# Side-chain replacements in a nanobody against a Segetibacter TonB-dependent receptor

The target is a TonB-dependent receptor from Segetibacter, possibly a single domain of it.

Target sequence: MAIISGIVKDARSKTPLNEAVVTLSSSAFQGQKFALTDSTGMYSVRNLPAGNYKIAFEMEGYEKFTQENIALQPGMSLGVSFEMVKARKSKDKKIKQENENVITIKKDEN

Starting nanobody, numbered sequentially like the target: EVQLVESGGGVVQPGGSLRLSCVASRIIVGESTMAWYRQTPGNQRDWLATIFPNGQTFYADSVKGRFTVSRDNAKNTVYLQMNSLRPEDTALYYCRDILKGYWGQGTLVTVSS

The two are predicted to dock like this:
């Protein structure tokens, strides 16, 4: 069984985000699996079957981000870290918040 | 509007138990990420426990093994079972829809002899 873990931070301040919700889905299982980041911004989801994953990061006041096509091999320990961008209340501005969504994927061998 | 109404607080002796309830309206508890927090005067609200839509639960180290979060989706209600209560558990207890940021009004738990 494989593992996905990582660190979630504010994209601008680089401070760890506590209580961010990490959601995993895959055709390898029914429904979703969840994790919550701790005070250091760390989360971990263990006992994952191999497969193709979608991972979402959500937090109040932040833009939801979803990454698809994360390949997880049997026994793999995969690091998926993300820097979240604060949501804007303004609905009328096309503000450049782009490329602040930094996702880092680090493979660990088994 | 979304309402979260906590109840079940009261005065209990050390070592005792209480079960808190949080009845929700205008959100579906079984599809939401729900959590319990507590607050003492002059301090920030402390996270205690979270229950996810799939039924997964997470706990703060300070309450792990003593507190259990659960829910009844038919009643749209979240529970916090508190066992082996200590004086330091005295606080105002809140439920929250974590992602939407809604808070309840709180229910007071006092642990004293």
């Amino acid at each position: 069984m494989a593992i996905i873990s990582g660190i979630v931070k504010d994209a601008r301040s680089k401070t760890p985000l506590n209580e961010a919700v990490v959601t995993l889905s895959s055709s390898a299982f029914q429904g979703q699996k969840f994790a919550l980041t701790d005070s250091t911004g760390m989360y971990s989801v263990r006992n994952l079957p191999a497969g193709n994953y979608k991972i979402a990061f959500e937090m109040e006041g932040y833009e939801k981000f979803t990454q698809e096509n994360i390949a997880l091999q049997p026994g793999m320990s995969l690091g998926v870290s993300f820097e979240m961008v604060k949501a804007r209340k303004s609905k009328d501005k096309k503000i450049k918040q782009e490329n602040e969504n930094v996702i880092t994927i680090k493979k660990d061998e088994n | 509007e979304v309402q979260l109404v906590e109840s079940g607080g009261g005065v209990v002796q050390p070592g005792g138990s209480l079960r808190l309830s949080c009845v929700a309206s205008r959100i579906i508890v079984g599809e939401s990420t729900m959590a319990w927090y507590r607050q003492t005067p002059g301090n920030q609200r402390d996270w205690l426990a979270t229950i996810f839509p799939n039924g997964q639960t997470f706990y703060a180290d300070s309450v792990k093994g003593r507190f259990t979060v659960s829910r009844d989706n038919a009643k749209n209600t979240v529970y916090l079972q508190m066992n082996s209560l200590r004086p330091e558990d005295t606080a105002l207890y809140y439920c929250r829809d974590i992602l939407k940021g809604y808070w309840g009004q709180g229910t007071l738990v006092t642990v004293s002899s």

All structures and binding effects described here were predicted by computation, and none was measured.

Round 1. R96Y, in CDR3 of the nanobody, was predicted to impair binding severely relative to the starting design, which remained the baseline. R96 had formed a salt bridge with E60 in a target loop, whereas the variant could not be docked with confidence. Tyrosine has no positive charge to offer a carboxylate, so losing that pairing was a likely cause.

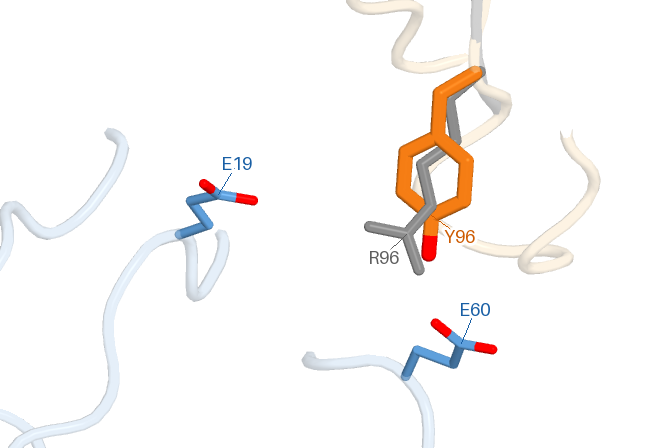
R96Y near target E19 and E60, with the variant overlaid on the earlier pose, the old side chain gray, the new one orange and target residues blue. Here and below, any dashes link polar atoms that lie close in one sampled model; the description keeps to bonds found in a majority of the models.

Round 2. With P53F in CDR2, predicted affinity decreased sharply, and the replacement was dropped. The nanobody's proline had rested against F34 on a target strand, but the phenylalanine variant gave no reliable complex. Although aromatic rings often pack well together, this one may have been too large for the space.

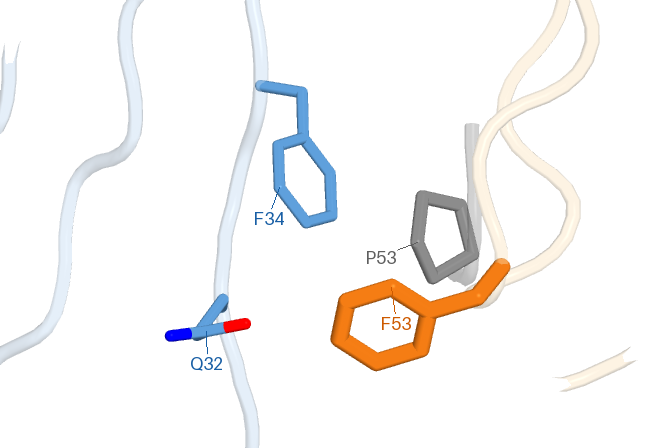
P53F beside target Q32 and F34.

Round 3. P53I left predicted binding essentially unchanged, and the baseline kept its proline. Isoleucine preserved the packing against target F34, and the nanobody's R96 picked up a salt bridge with target E19, to no net benefit. The tolerance of isoleucine suggested that bulk, more than the loss of proline's rigid backbone, had been the trouble with phenylalanine.

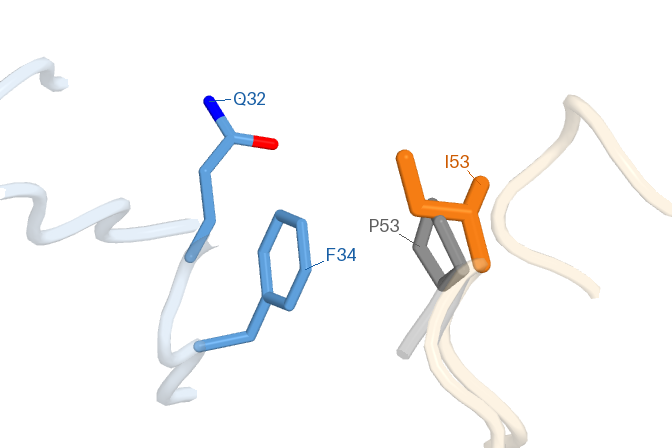
P53I beside target Q32 and F34.

Round 4. I98N, in CDR3, came out behind in the prediction and was discarded. Both side chains only grazed target E19 and E60, so the contacts did not explain the decline. Exchanging a hydrophobic group for a polar amide may have affected how the loop itself packed.

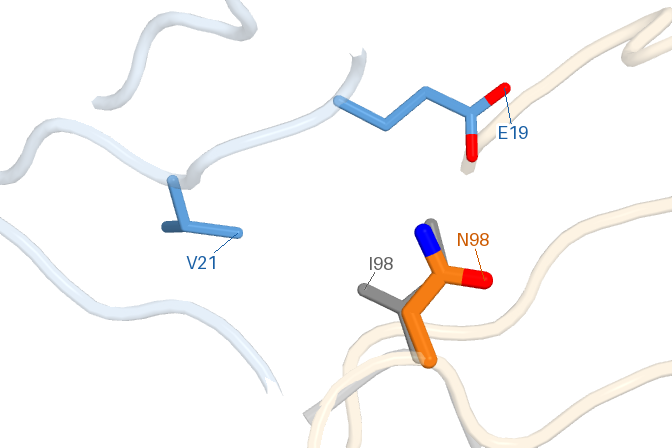
I98N near target E19 and V21.

Round 5. G101Y, also in CDR3, was predicted to weaken binding, so the glycine stayed. It had made only marginal contact with target E60, and the tyrosine variant's placement was uncertain. Glycine takes up little room and allows unusual backbone angles, and either property could have mattered here.

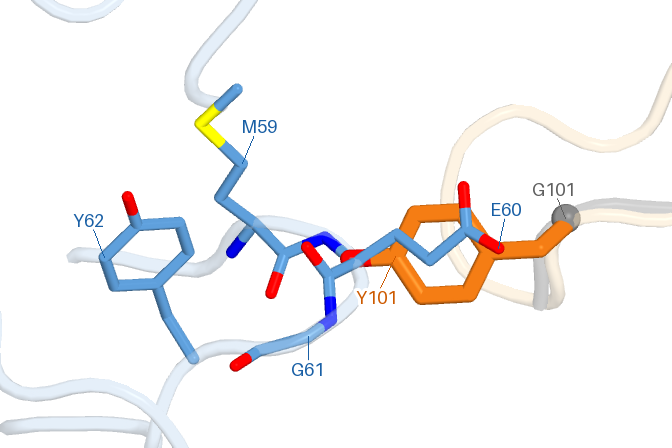
G101Y, overlaid on the earlier pose, near target M59, E60, G61 and Y62.

Round 6. Q56W in CDR2 was inferior by the score and was not retained. The nanobody's glutamine had both packed against target F34 and hydrogen-bonded to its backbone. With tryptophan, no dependable binding mode emerged. A rigid ring system probably could not reach the backbone as the slender, flexible amide had.

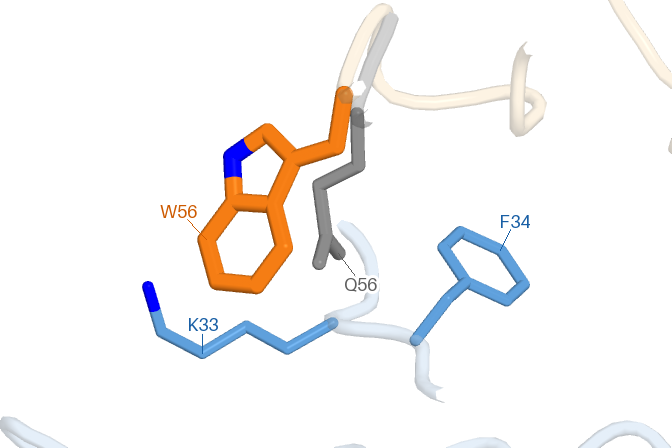
Q56W next to target K33 and F34.

Round 7. Predicted affinity fell steeply with L99Y in CDR3, leaving the baseline as it was. The leucine had lain against target V21 and E58, both on strands, while the tyrosine variant found no convincing position on the target. A longer, flat side chain may have fitted this surface poorly.

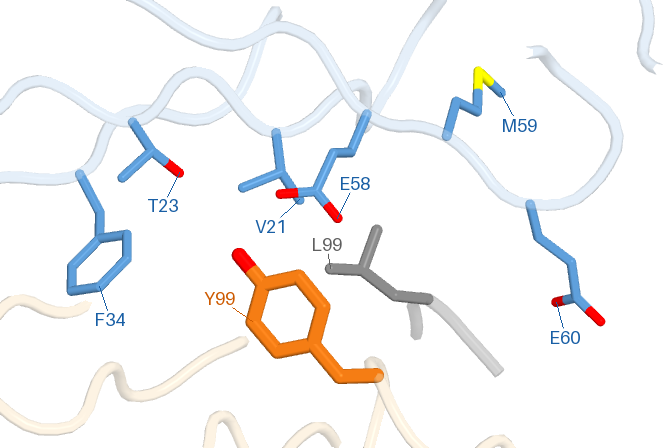
L99Y among target V21, T23, F34, E58, M59 and E60.

Round 8. N54F, in CDR2, was predicted to impair binding and was set aside. The asparagine had hydrogen-bonded to the backbone of Q32 in a target loop and packed against target F34. Phenylalanine packed against both residues but could not form that bond, and the added nonpolar contact apparently did not compensate.

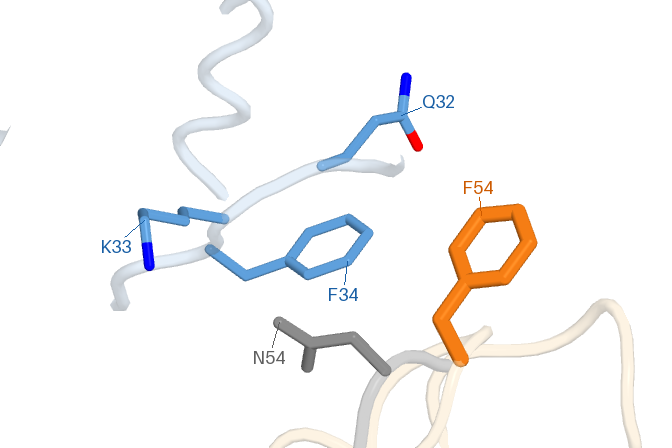
N54F alongside target Q32, K33 and F34.

Round 9. R96K was predicted to strengthen binding and became the new baseline. Lysine kept the salt bridge that arginine had made with target E60, so the contacts alone did not account for the gain. Taken with R96Y, the result suggested that this position needed a positive charge, and that lysine's smaller head group perhaps delivered it with a better fit.

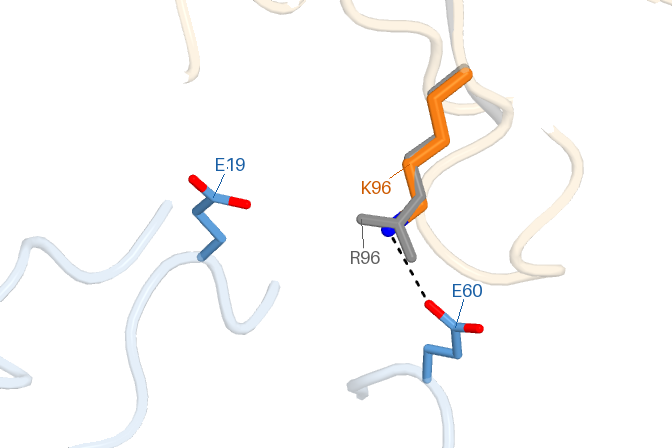
R96K near target E19 and E60.

Round 10. F58W in CDR2 scored about level with the R96K baseline and was not adopted. Phenylalanine had packed against target F34 and A35, whereas tryptophan lay against A35 and L36. Elsewhere in the nanobody, K96 gained a salt bridge with target E19, and I98 packed against target L36. Either ring seemed to suit this hydrophobic stretch, and the extra contacts brought no clear advantage.

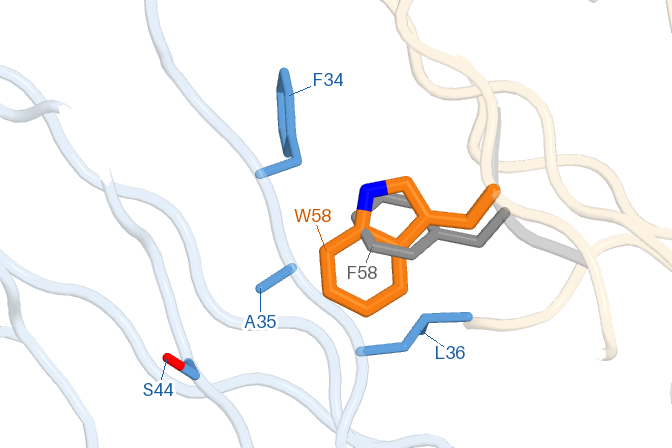
F58W near target F34, A35, L36 and S44.

Round 11. L99F came out far behind in the prediction, and leucine was kept. In the current baseline, L99 packed against target V21, E58 and M59. Phenylalanine retained V21 and E58 but lost M59, while the nanobody's F58 gained contact with target L36. Since this ring failed as tyrosine's had, shape seemed a likelier problem than the tyrosine hydroxyl.

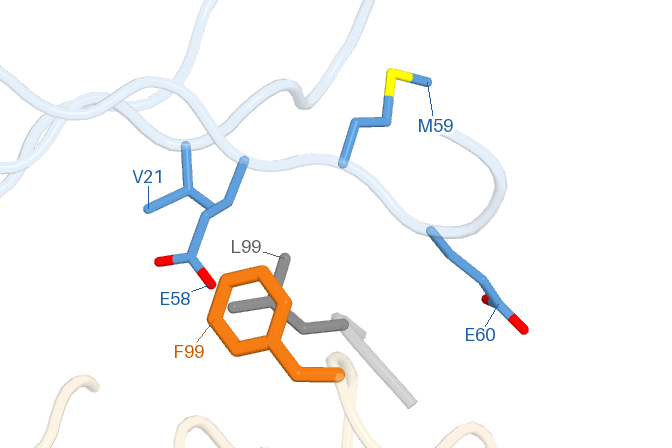
L99F among target V21, E58, M59 and E60.

Round 12. N54M was predicted to weaken binding greatly and was rejected. Methionine still packed against target F34, but the hydrogen bond to the backbone of target Q32 disappeared. Aromatic and flexible nonpolar side chains had now both lost this bond and fared worse, pointing to the asparagine amide as the useful feature.

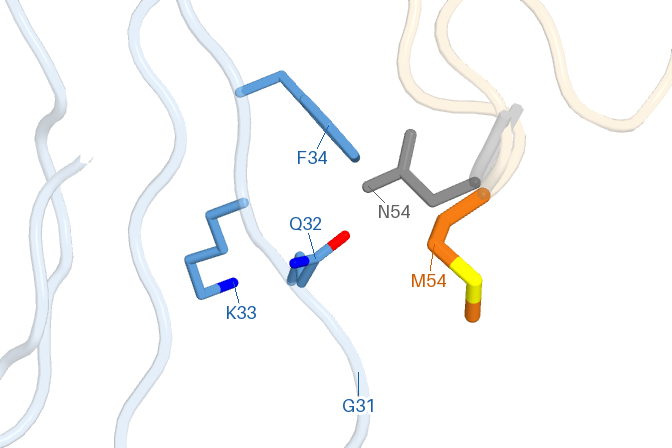
N54M alongside target G31, Q32, K33 and F34.

Round 13. L99M was markedly inferior by the score, and the baseline stood. Leucine's packing against target V21, E58 and M59 gave way to a complex that could not be modelled reliably. Methionine is hydrophobic and close to leucine in size, so bulk alone could not explain the losses at this position. Leucine's compact, branched shape appeared to matter.

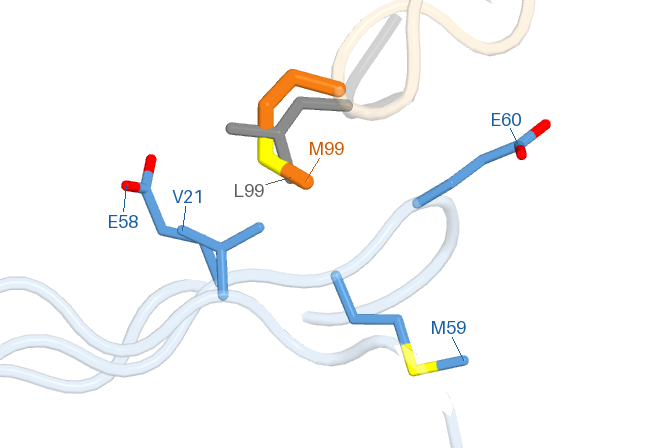
L99M among target V21, E58, M59 and E60.

Round 14. Q56Y brought a large decrease in predicted affinity and was not carried forward. Glutamine's packing on target F34 and its hydrogen bond to that residue's backbone were both lost, and tyrosine merely brushed target K33. As with tryptophan, having a hydrogen-bonding group was evidently not enough, probably because the ring could not position it suitably.

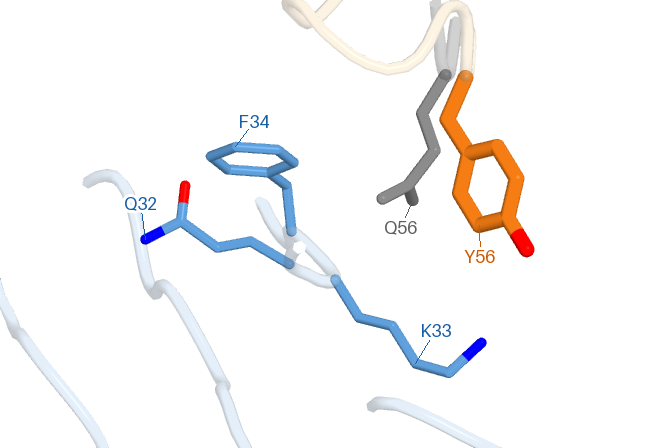
Q56Y next to target Q32, K33 and F34.

Round 15. T33I, in CDR1, was predicted to improve binding and joined R96K in the baseline. Threonine had scarcely reached target V21, whereas isoleucine packed against it, and the nanobody's F58 also gained packing on target L36. Isoleucine keeps threonine's branching near the backbone but is longer and fully nonpolar, which plausibly made it a better partner for valine.

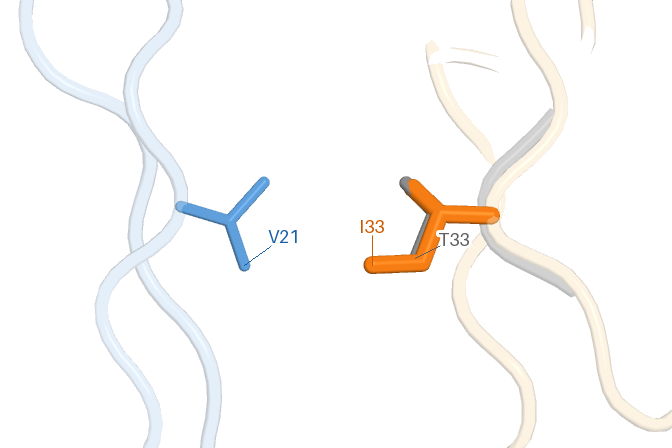
T33I beside target V21.

Round 16. With I98L in CDR3, predicted affinity increased, and the replacement was kept. Isoleucine had lightly touched target V21 and E60, and leucine added equally faint contacts with E19 and L36. These were too slight to explain the gain with any certainty. Together with I98N, the result suggested that the position favored a hydrophobic side chain, with leucine's branching perhaps fitting better.

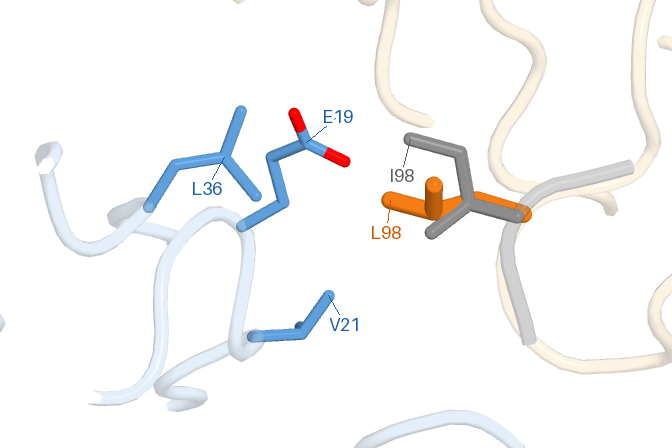
I98L near target E19, V21 and L36.

The best design carried T33I, R96K and I98L. It came out far ahead of the starting nanobody in the prediction, and its interface was modelled with confidence.

Final nanobody: EVQLVESGGGVVQPGGSLRLSCVASRIIVGESIMAWYRQTPGNQRDWLATIFPNGQTFYADSVKGRFTVSRDNAKNTVYLQMNSLRPEDTALYYCKDLLKGYWGQGTLVTVSS

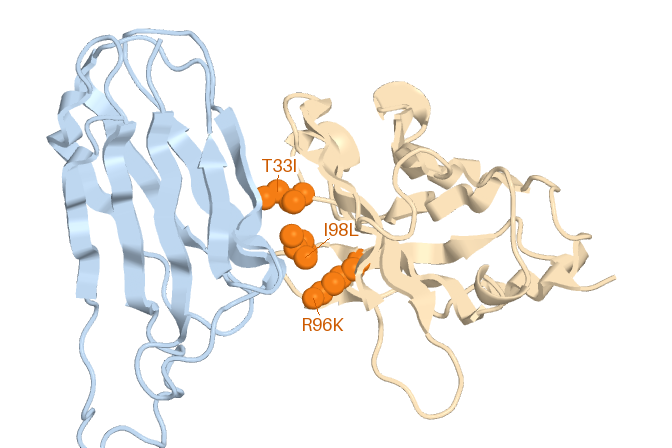
The final complex, with the target pale blue, the nanobody pale orange and the side chains that differ from the start shown as orange spheres.

Overall, the predictions favored close nonpolar packing on the target's strand residues V21, F34, A35 and L36. Nanobody I33 and L99 met target V21, with L99 also reaching E58 and M59. Nanobody F52 spanned target V21, F34 and L36, while P53 rested on F34 and F58 on A35 and L36. Leucine was the preferred residue at nanobody positions 98 and 99, whereas position 53 also tolerated isoleucine and position 58 tryptophan. Nanobody W47 and T50 added packing on target L36, and Y37 hydrogen-bonded to target E19, though these residues and F52 were never varied.

Around that hydrophobic patch, the predictions favored specific polar partners: the amides of nanobody N54 and Q56 for the backbone of target Q32 and F34, and a positive charge at nanobody position 96, preferably lysine, for target E60. They disfavored trading those groups for aromatic or nonpolar ones, putting aromatic rings at nanobody positions 53, 99 or 101, and using methionine at 99 or asparagine at 98. The replacements that raised predicted affinity were all modest changes of shape or polarity that preserved the existing hydrogen bonds and salt bridge.